The target was the ribonuclease P protein component from the Parcubacteria group.

Target sequence: MLKKTLRLSRADLDAFFRKRSKFAAGKLVSARFAENNLKYSRFAFVASFEDKQKKKGRAVLRNLLRRRISEIIRIMSENVKAGLDIVFFIKLKNQKAPAHEDLKEDILYVLSKSHLSRSIL

Starting binder sequence: QDEEEGRELYEFLKFFFDFMPKKLKKIFKDIVKRYGIPEDGNFSEEALEKLTKLFNDFARYLLKENEQ

Folding the sequences together gives this model.
């Protein structure tokens, strides 16, 4: 679980979406990001389901993905540039959780593509 | 410069098109039909304003869906 100080609250997200932000996309994941005035970066995760899909079970899948993505970001947070608010949007086709490695690879790709990673060692 | 912003907004909305509610899908299609998709990403101020509003509406929808 990410530390509370590294998480964007609902109020933070509302403010974030009123600002201009940059975007990058992978296959499953996209990120919007903007500079903050802090010495650290903050994160949020938003699951997106196809409109035609059943709503039953969405909360379970959303919470599972939130835990997995939080762990991925916790492990690699030292390699993320400081001073950014970053919102990850995750596409969930057929109400299925993607494989953990697929999520990890796509997040790393999006961060690299957006130049949000510090260094590769 | 708003050139990258327009392209980025369009790409985000296109990325999530199948995930939009029907009402928002229609608005996205109407914007694309009316203003076109510039290859250089130079959307008019009018198109940018409408894409921004659509993005904000979709983001609010997603946040509401994720509170449960």
């Amino acid at each position: 679980m990410l530390k509370k100080t590294l998480r964007l609250s609902r109020a933070d997200l509302d403010a974030f979406f009123r600002k201009r932000s940059k975007f990058a996309a992978g296959k499953l994941v996209s990120a919007r990001f903007a500079e903050n005035n802090l010495k650290y970066s903050r994160f949020a995760f938003v699951a997106s389901f196809e409109d035609k899909q059943k709503k039953k079970g969405r909360a379970v899948l959303r919470n599972l993905l939130r835990r997995r993505i939080s762990e991925i970001i916790r492990i690699m947070s030292e390699n993320v540039k400081a001073g950014l608010d970053i919102v990850f949007f995750i596409k969930l086709k057929n109400q299925k959780a993607p494989a953990h490695e697929d999520l990890k690879e796509d997040i790393l790709y999006v961060l690299s593509k957006s130049h949000l990673s510090r260094s590769i060692l | 410069q708003d050139e990258e912003e327009g392209r980025e907004l369009y790409e985000f909305l296109k990325f999530f098109f199948d995930f939009m509610p029907k009402k928002l899908k229609k608005i996205f299609k109407d914007i694309v039909k009316r203003y076109g998709i510039p290859e250089d990403g130079n959307f008019s101020e009018e198109a940018l304003e409408k894409l921004t509003k659509l993005f904000n509406d979709f983001a609010r929808y997603l946040l509401k869906e994720n509170e449960q």

All structures and effects on binding described here were predicted by computer, and none was measured.

## Step 1: E65K

Predicted affinity fell with E65K. In the binder's third helix, Glu65 had formed a salt bridge with target Arg58 and a backbone hydrogen bond to target Arg62. With lysine there, the binder could not be placed reliably, probably because a positive charge was unwelcome beside these arginines. The starting design remained the parent sequence.

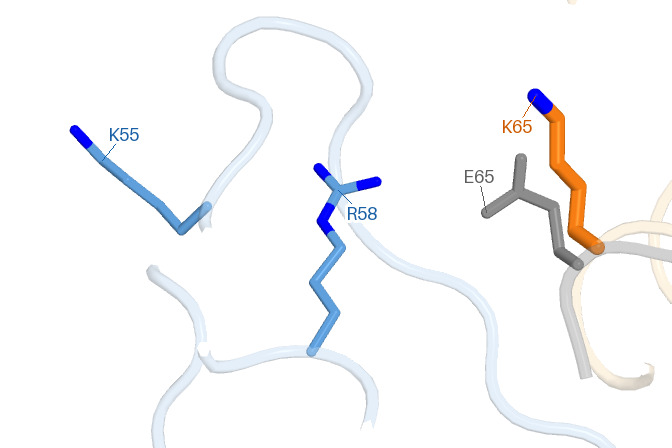
E65K with target Lys55 and Arg58, showing the old side chain in gray, the new one in orange and target residues in blue. The close-ups each come from a single predicted structure, whose polar contacts are dashed; only those that persist from model to model count as bonds in the text.

## Step 2: F58V

F58V, also in helix 3, was predicted to be harmful and was dropped. Binder Phe58 had only grazed target Ser48, and valine made no consistent contact. Elsewhere, binder Glu5, Phe12 and Leu62 lost their packing against target Arg20, Arg32 and Val46, respectively. The large ring may have braced the helices that presented those residues.

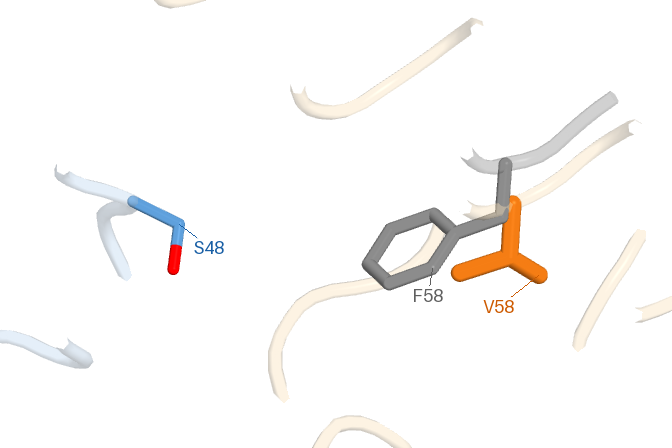
F58V beside target Ser48.

## Step 3: F19L

The helix 1 mutation F19L lowered predicted affinity and was discarded. Binder Phe19 had rested against target Ser48, Phe49, Glu50, Lys91 and Leu92, whereas the leucine variant had no dependable binding mode. Hydrophobic character alone was apparently not enough, although the contacts did not reveal why.

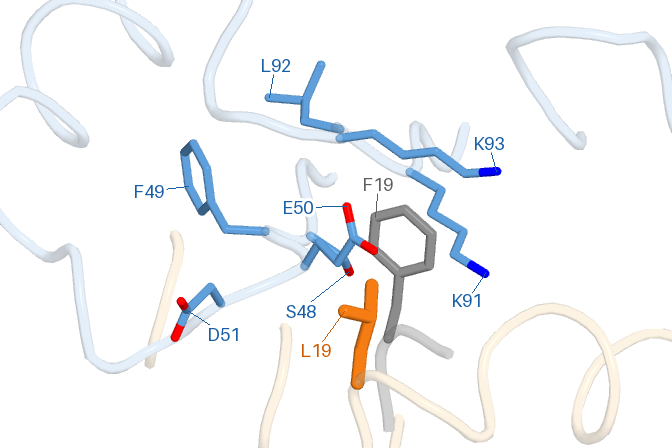
F19L with target Ser48 to Asp51 and Lys91 to Lys93.

## Step 4: F15E and F16Y

Together, F15E and F16Y left predicted affinity about level. In helix 1, Glu15 formed a salt bridge with target Lys91 but gave up the old ring's packing on target Ala25, Lys27, Val29 and Ser30. Binder Tyr16 kept the contacts with target Ser48, Phe89 and Lys91, reached Ser30, and hydrogen-bonded to the Phe89 backbone. Polar gains, including new bonds to target Asp51, may have offset the lost packing. Neither mutation was kept.

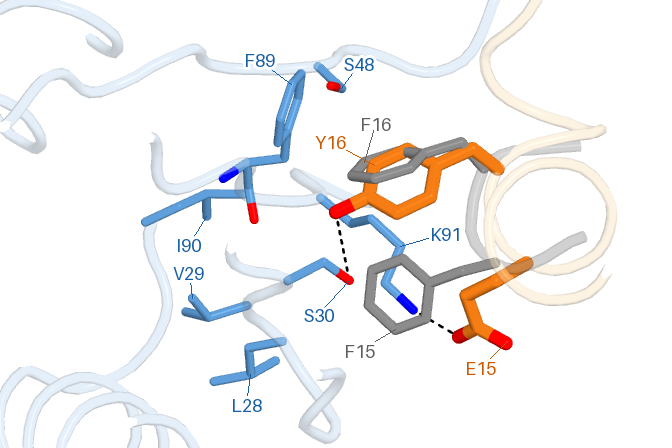
F15E and F16Y near target residues including Ser30, Ser48, Phe89 and Lys91.

## Step 5: F55Y

F55Y was predicted to be harmless, with no gain to carry forward. Like the phenylalanine it replaced in helix 3, Tyr55 lay against target Phe17 and Arg32, and it added a hydrogen bond to that arginine. Such a bond may yield little when both partners must give up bonds to water.

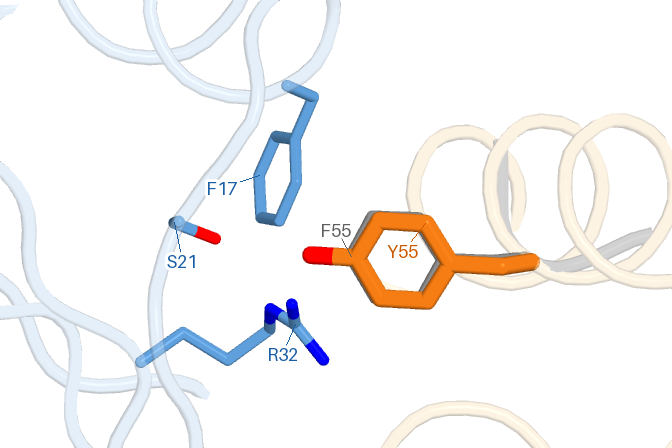
F55Y with target Phe17, Ser21 and Arg32.

## Step 6: F19M

Predicted affinity hardly moved with F19M, and the parent sequence stayed the same. Binder Met19 preserved the packing on target Ser48, Phe49, Glu50 and Lys91 while losing Leu92. Its flexible, unbranched chain perhaps adapted to this surface more easily than leucine had.

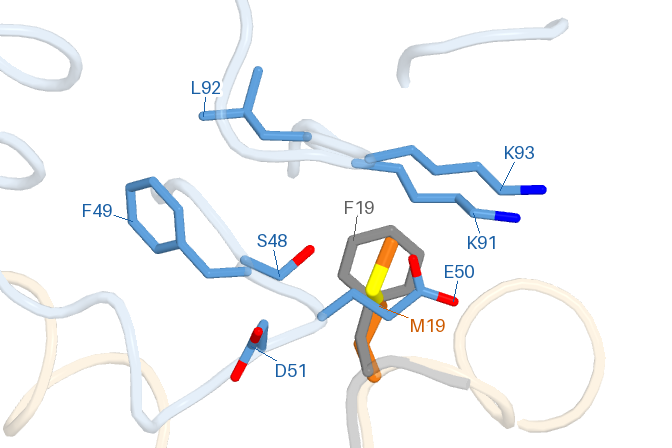
F19M alongside target Ser48 to Asp51 and Lys91 to Lys93.

## Step 7: F12I and L62F

Combining F12I with L62F made predicted affinity fall sharply, and both were rejected. Phe12 in binder helix 1 had contacted target Phe23, Arg32 and Phe89, while Leu62 in helix 3 had met target Val46, Ser48 and Phe89. No trustworthy arrangement of the complex emerged afterward. Removing one ring and adding another may have spoiled the fit around target Phe89, but neither mutation could be blamed individually.

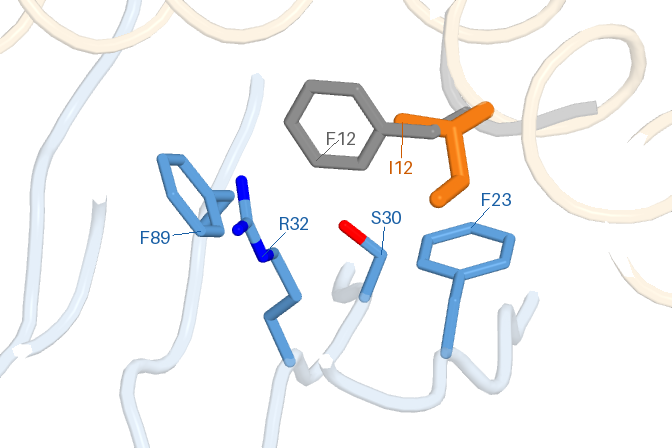
F12I with target Phe23, Ser30, Arg32 and Phe89.

## Step 8: E5Y and E8D

Predicted affinity rose with E5Y and E8D, and both entered the parent sequence. Near the start of helix 1, Tyr5 still leaned on target Arg20, though without glutamate's salt bridge. The shorter binder Asp8 let go of target Lys22, stayed against target Phe23 and gained a hydrogen bond to its backbone. Binder Leu63 also picked up target Arg10. The new hydrogen bond or an aromatic ring beside arginine could have helped, but the mutations were not tested apart.

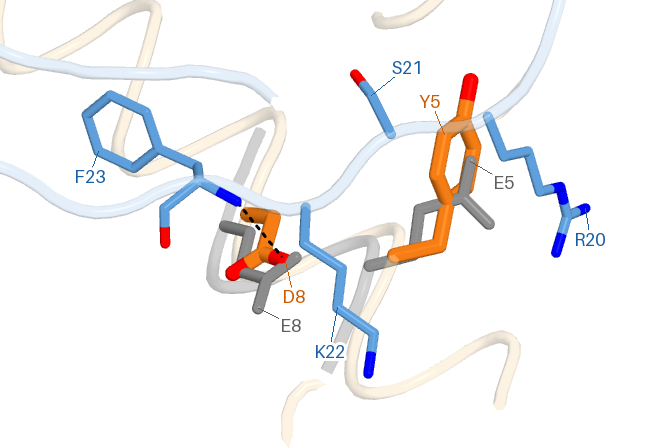
E5Y and E8D beside target Arg20, Ser21, Lys22 and Phe23.

## Step 9: L9F and F16I

The helix 1 pair L9F and F16I was predicted to be very harmful and went no further. Binder Leu9 had only brushed target Arg32, and Phe9 now met target Phe23. Binder Ile16 lost the old ring's hold on target Ser48, Phe89 and Lys91, and binder Asp8 came away from target Phe23. Isoleucine's shorter reach, crowding by the new ring, or both could have been responsible.

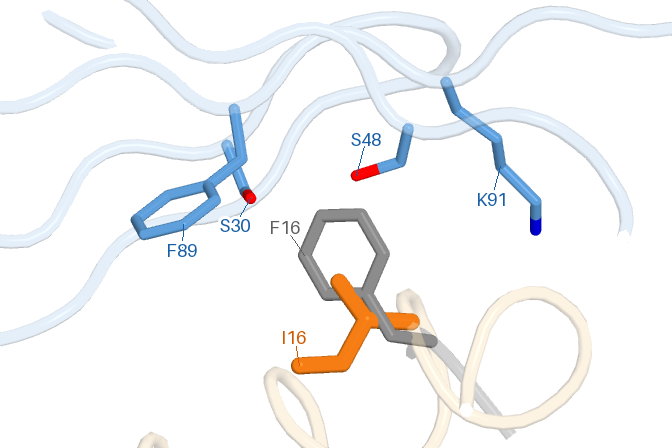
F16I with target Ser30, Ser48, Phe89 and Lys91.

## Step 10: F19A

With F19A, predicted affinity fell, so the parent sequence retained Phe19. Alanine merely skimmed target Ser48, Phe49 and Lys91, where the ring had packed. Other contacts shifted in both directions: binder Phe55 gained target Phe89, for example, while binder Asp8 lost its hydrogen bond to target Phe23. In this background, the rearrangement apparently did not make up for the missing ring.

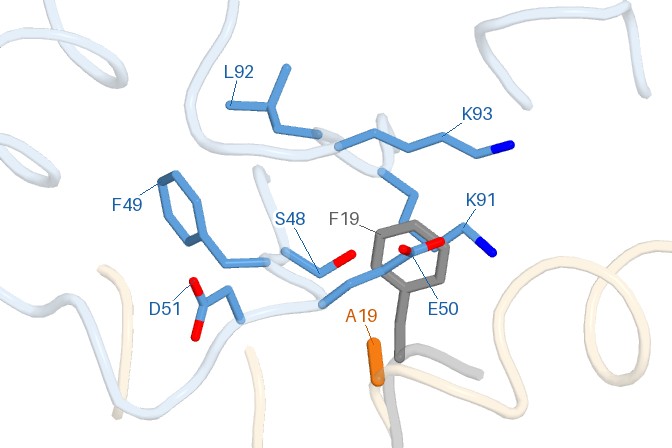
F19A with target Ser48 to Asp51 and Lys91 to Lys93.

## Step 11: F16W

F16W reduced predicted affinity and was set aside. Binder Trp16 retained target Ser48, Phe89 and Lys91, added Ser30 and Ile90, and hydrogen-bonded to that serine. However, the bond from binder Asp8 to the target Phe23 backbone disappeared. The bulkier indole may have nudged helix 1 out of position despite its richer local contacts.

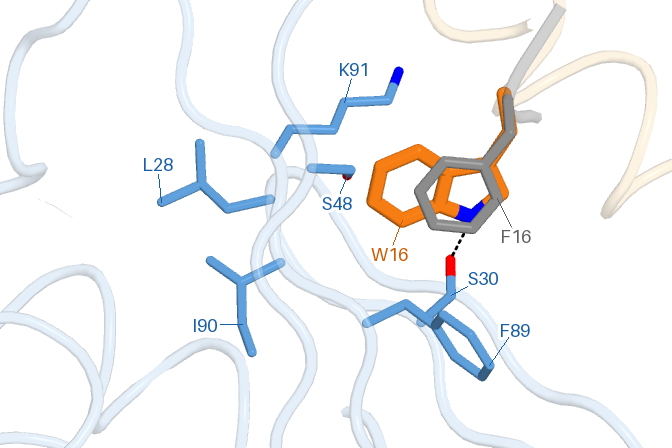
F16W among target Leu28, Ser30, Ser48 and Phe89 to Lys91.

## Step 12: F12Y

The mutation F12Y was predicted to be harmful and was not adopted. Binder Tyr12 still touched target Phe23 and Arg32 but no longer Phe89. Target Phe23 also lost its hydrogen bond with binder Asp8 and its packing with binder Glu11. A hydroxyl was plausibly a poor match for this partly aromatic patch.

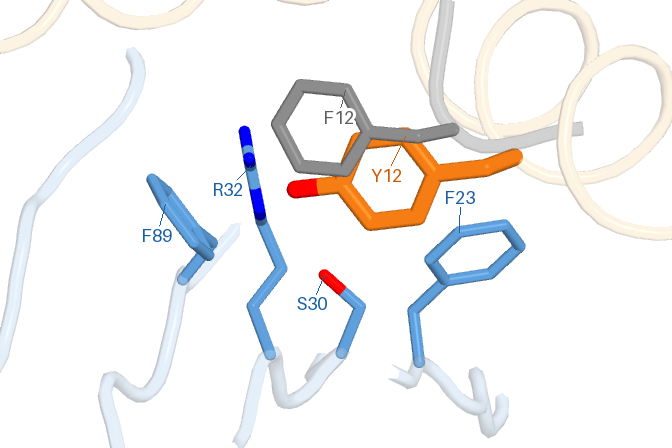
F12Y near target Phe23, Ser30, Arg32 and Phe89.

## Step 13: E67A

E67A made essentially no difference to predicted affinity, and the parent sequence kept its glutamate. At the end of helix 3, Glu67 had formed a salt bridge with target Arg10, which alanine scarcely reached. That ion pair probably contributed little, as is common at mobile, hydrated helix ends.

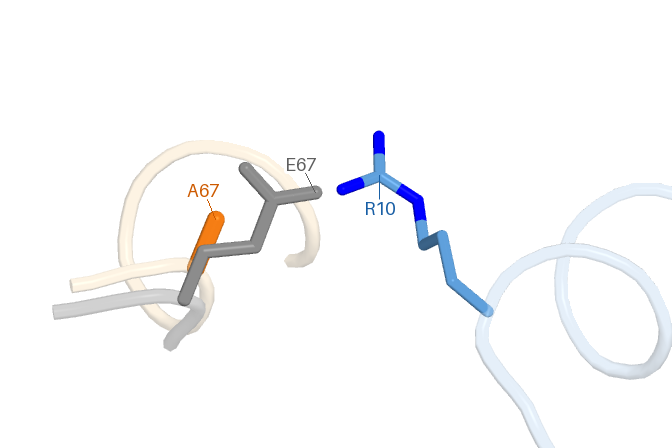
E67A beside target Arg10.

## Step 14: Q1Y and F19E

Predicted affinity dropped when Q1Y and F19E were made together, and neither was retained. The binder's first residue had no lasting target contact before or after. Binder Glu19 kept the packing on target Ser48, Phe49, Glu50 and Lys91 and formed a salt bridge with the lysine, but it also brought negative charge close to Glu50. Repulsion was a reasonable suspect, although an effect of Q1Y could not be excluded.

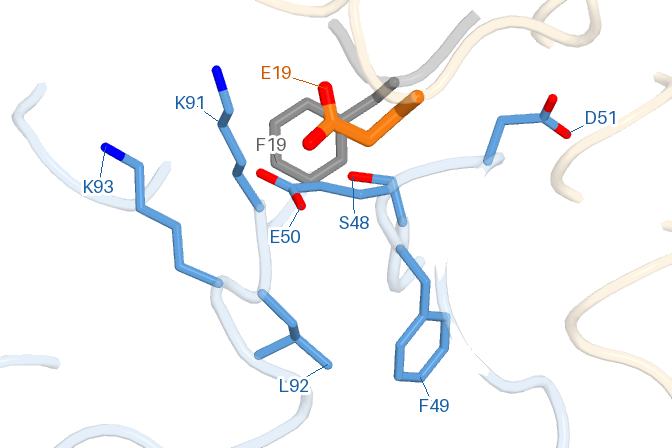
F19E near target residues including Ser48, Phe49, Glu50 and Lys91.

## Step 15: F55S

F55S was predicted to be helpful and joined the parent sequence. Binder Ser55 traded the ring's packing on target Phe17 and Arg32 for a hydrogen bond to Arg32. Binder Asp8 gained contact with target Lys22, and binder Asn66 bonded to the target Phe45 backbone while losing its packing on Ala47. Since tyrosine had also bonded to target Arg32 without benefit, serine's small size probably mattered, perhaps by letting helix 3 settle differently.

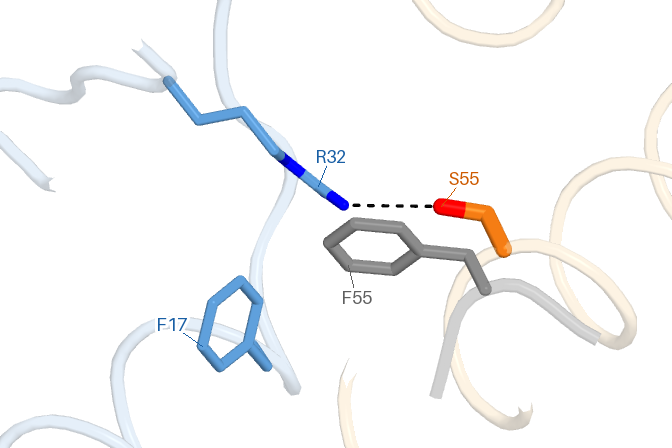
F55S with target Phe17 and Arg32.

## Step 16: Y5D and E11I

A steep fall in predicted affinity followed Y5D and E11I, so both were discarded. Binder Asp5 made no stable contact where tyrosine had lain against target Arg20. Binder Ile11 only grazed target Ala25, whereas glutamate had packed against target Phe23. Binder Asp8 also lost its hydrogen bond to the target backbone. The pair seemed to loosen the start of helix 1, though each mutation's share was unknown.

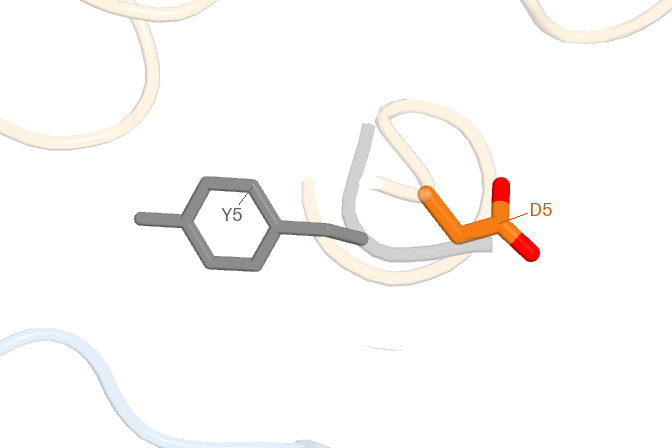
Y5D, with the old binder laid onto the new pose and no target residue close enough to draw.

## Step 17: S55H

S55H was predicted to be strongly harmful, and serine stayed. Binder His55 kept a hydrogen bond to target Arg32 and added packing on target Phe17, Phe23 and Arg32. Meanwhile, binder Asp8 lost its contact with target Lys22 and its bond to the Phe23 backbone. Restoring a ring may have crowded the site, consistent with serine also having outperformed phenylalanine.

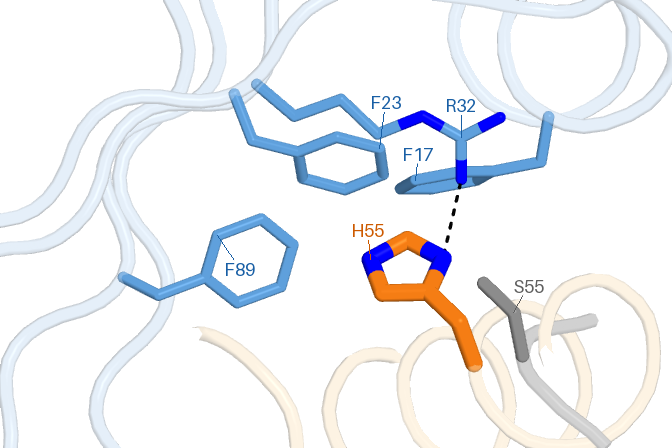
S55H among target Phe17, Phe23, Arg32 and Phe89.

## Step 18: F19A

Made in the parent sequence carrying Ser55, F19A raised predicted affinity and was kept. Binder Ala19 only brushed target Ser48, Phe49 and Glu50, giving up the ring's packing there and on Lys91 and Leu92. Binder Tyr5 and Leu9 now reached target Phe23, and binder Phe12 gained target Ser30, although binder Asp8 lost its hydrogen bond.

The same mutation had been predicted to be harmful in step 10, and the two backgrounds differed only by F55S. Removing both rings may have allowed a seating of the helices that was unavailable with Phe55 present.

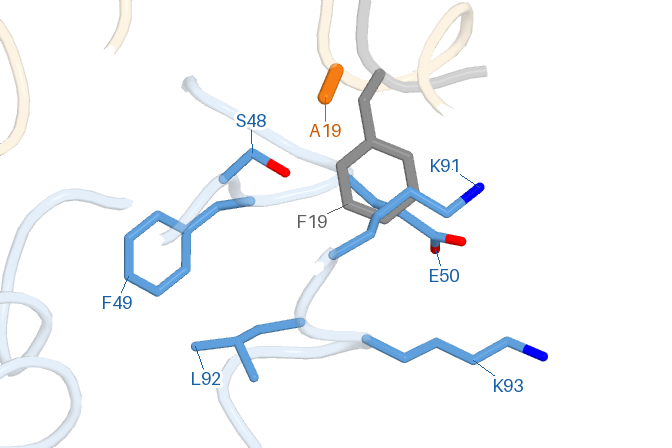
F19A beside target Ser48 to Glu50 and Lys91 to Lys93.

## Step 19: A59V

Predicted affinity held roughly steady with A59V, which was not carried forward. In helix 3, valine touched target Phe17 and Phe89 just as alanine had. Binder Phe16 gained target Ser48, while binder Glu45 and Thr52 lost target Arg20. There seemed to be room for a slightly larger hydrophobic group, but no net reward.

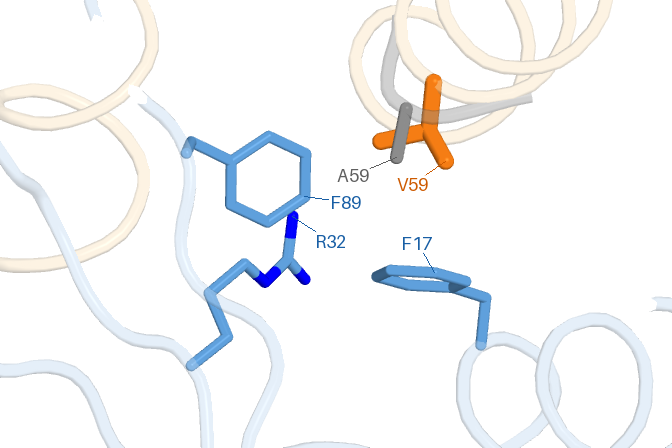
A59V with target Phe17, Arg32 and Phe89.

## The final design and what the predictions favored

The best design came from step 18 and carried E5Y, E8D, F19A and F55S. Its predicted affinity was far above that of the starting binder, and its interface was modelled with confidence.

Final binder sequence: QDEEYGRDLYEFLKFFFDAMPKKLKKIFKDIVKRYGIPEDGNFSEEALEKLTKLSNDFARYLLKENEQ

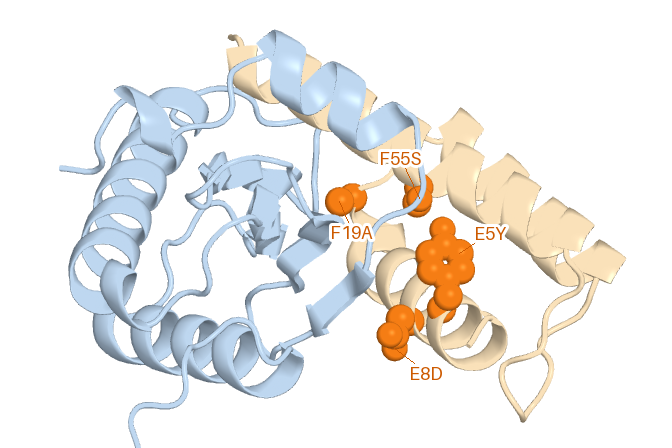
The whole final complex, with the target in pale blue, the binder in pale orange and side chains that differ from the start as orange spheres.

The predictions favored a hydrophobic center around target Phe89, built from binder Phe12, Phe16, Ala59 and Leu62, with binder Leu63 covering target Leu13 and Phe17. Phenylalanine suited positions 12 and 16, although Tyr16 was tolerated alongside Glu15, and position 59 accepted alanine or valine. Binder Phe58 was worth keeping despite its minimal target contact.

At the edges, they favored binder Tyr5 and Asp8 as a pair near target Arg20 and Phe23, and an acidic residue at binder position 65 facing target Arg58. Binder Asn56 and Asn66 supplied hydrogen bonds to the target backbone but were never varied, while the salt bridge from binder Glu67 appeared dispensable.

The predicted liabilities in the binder were lysine at 65, valine at 58, tyrosine at 12, tryptophan at 16, leucine at 19 and histidine at 55. Extra bulk often added contacts without raising predicted affinity. The preferred combination was a small, polar serine at 55 with alanine at 19, and that alanine was predicted to help only once the serine was in place.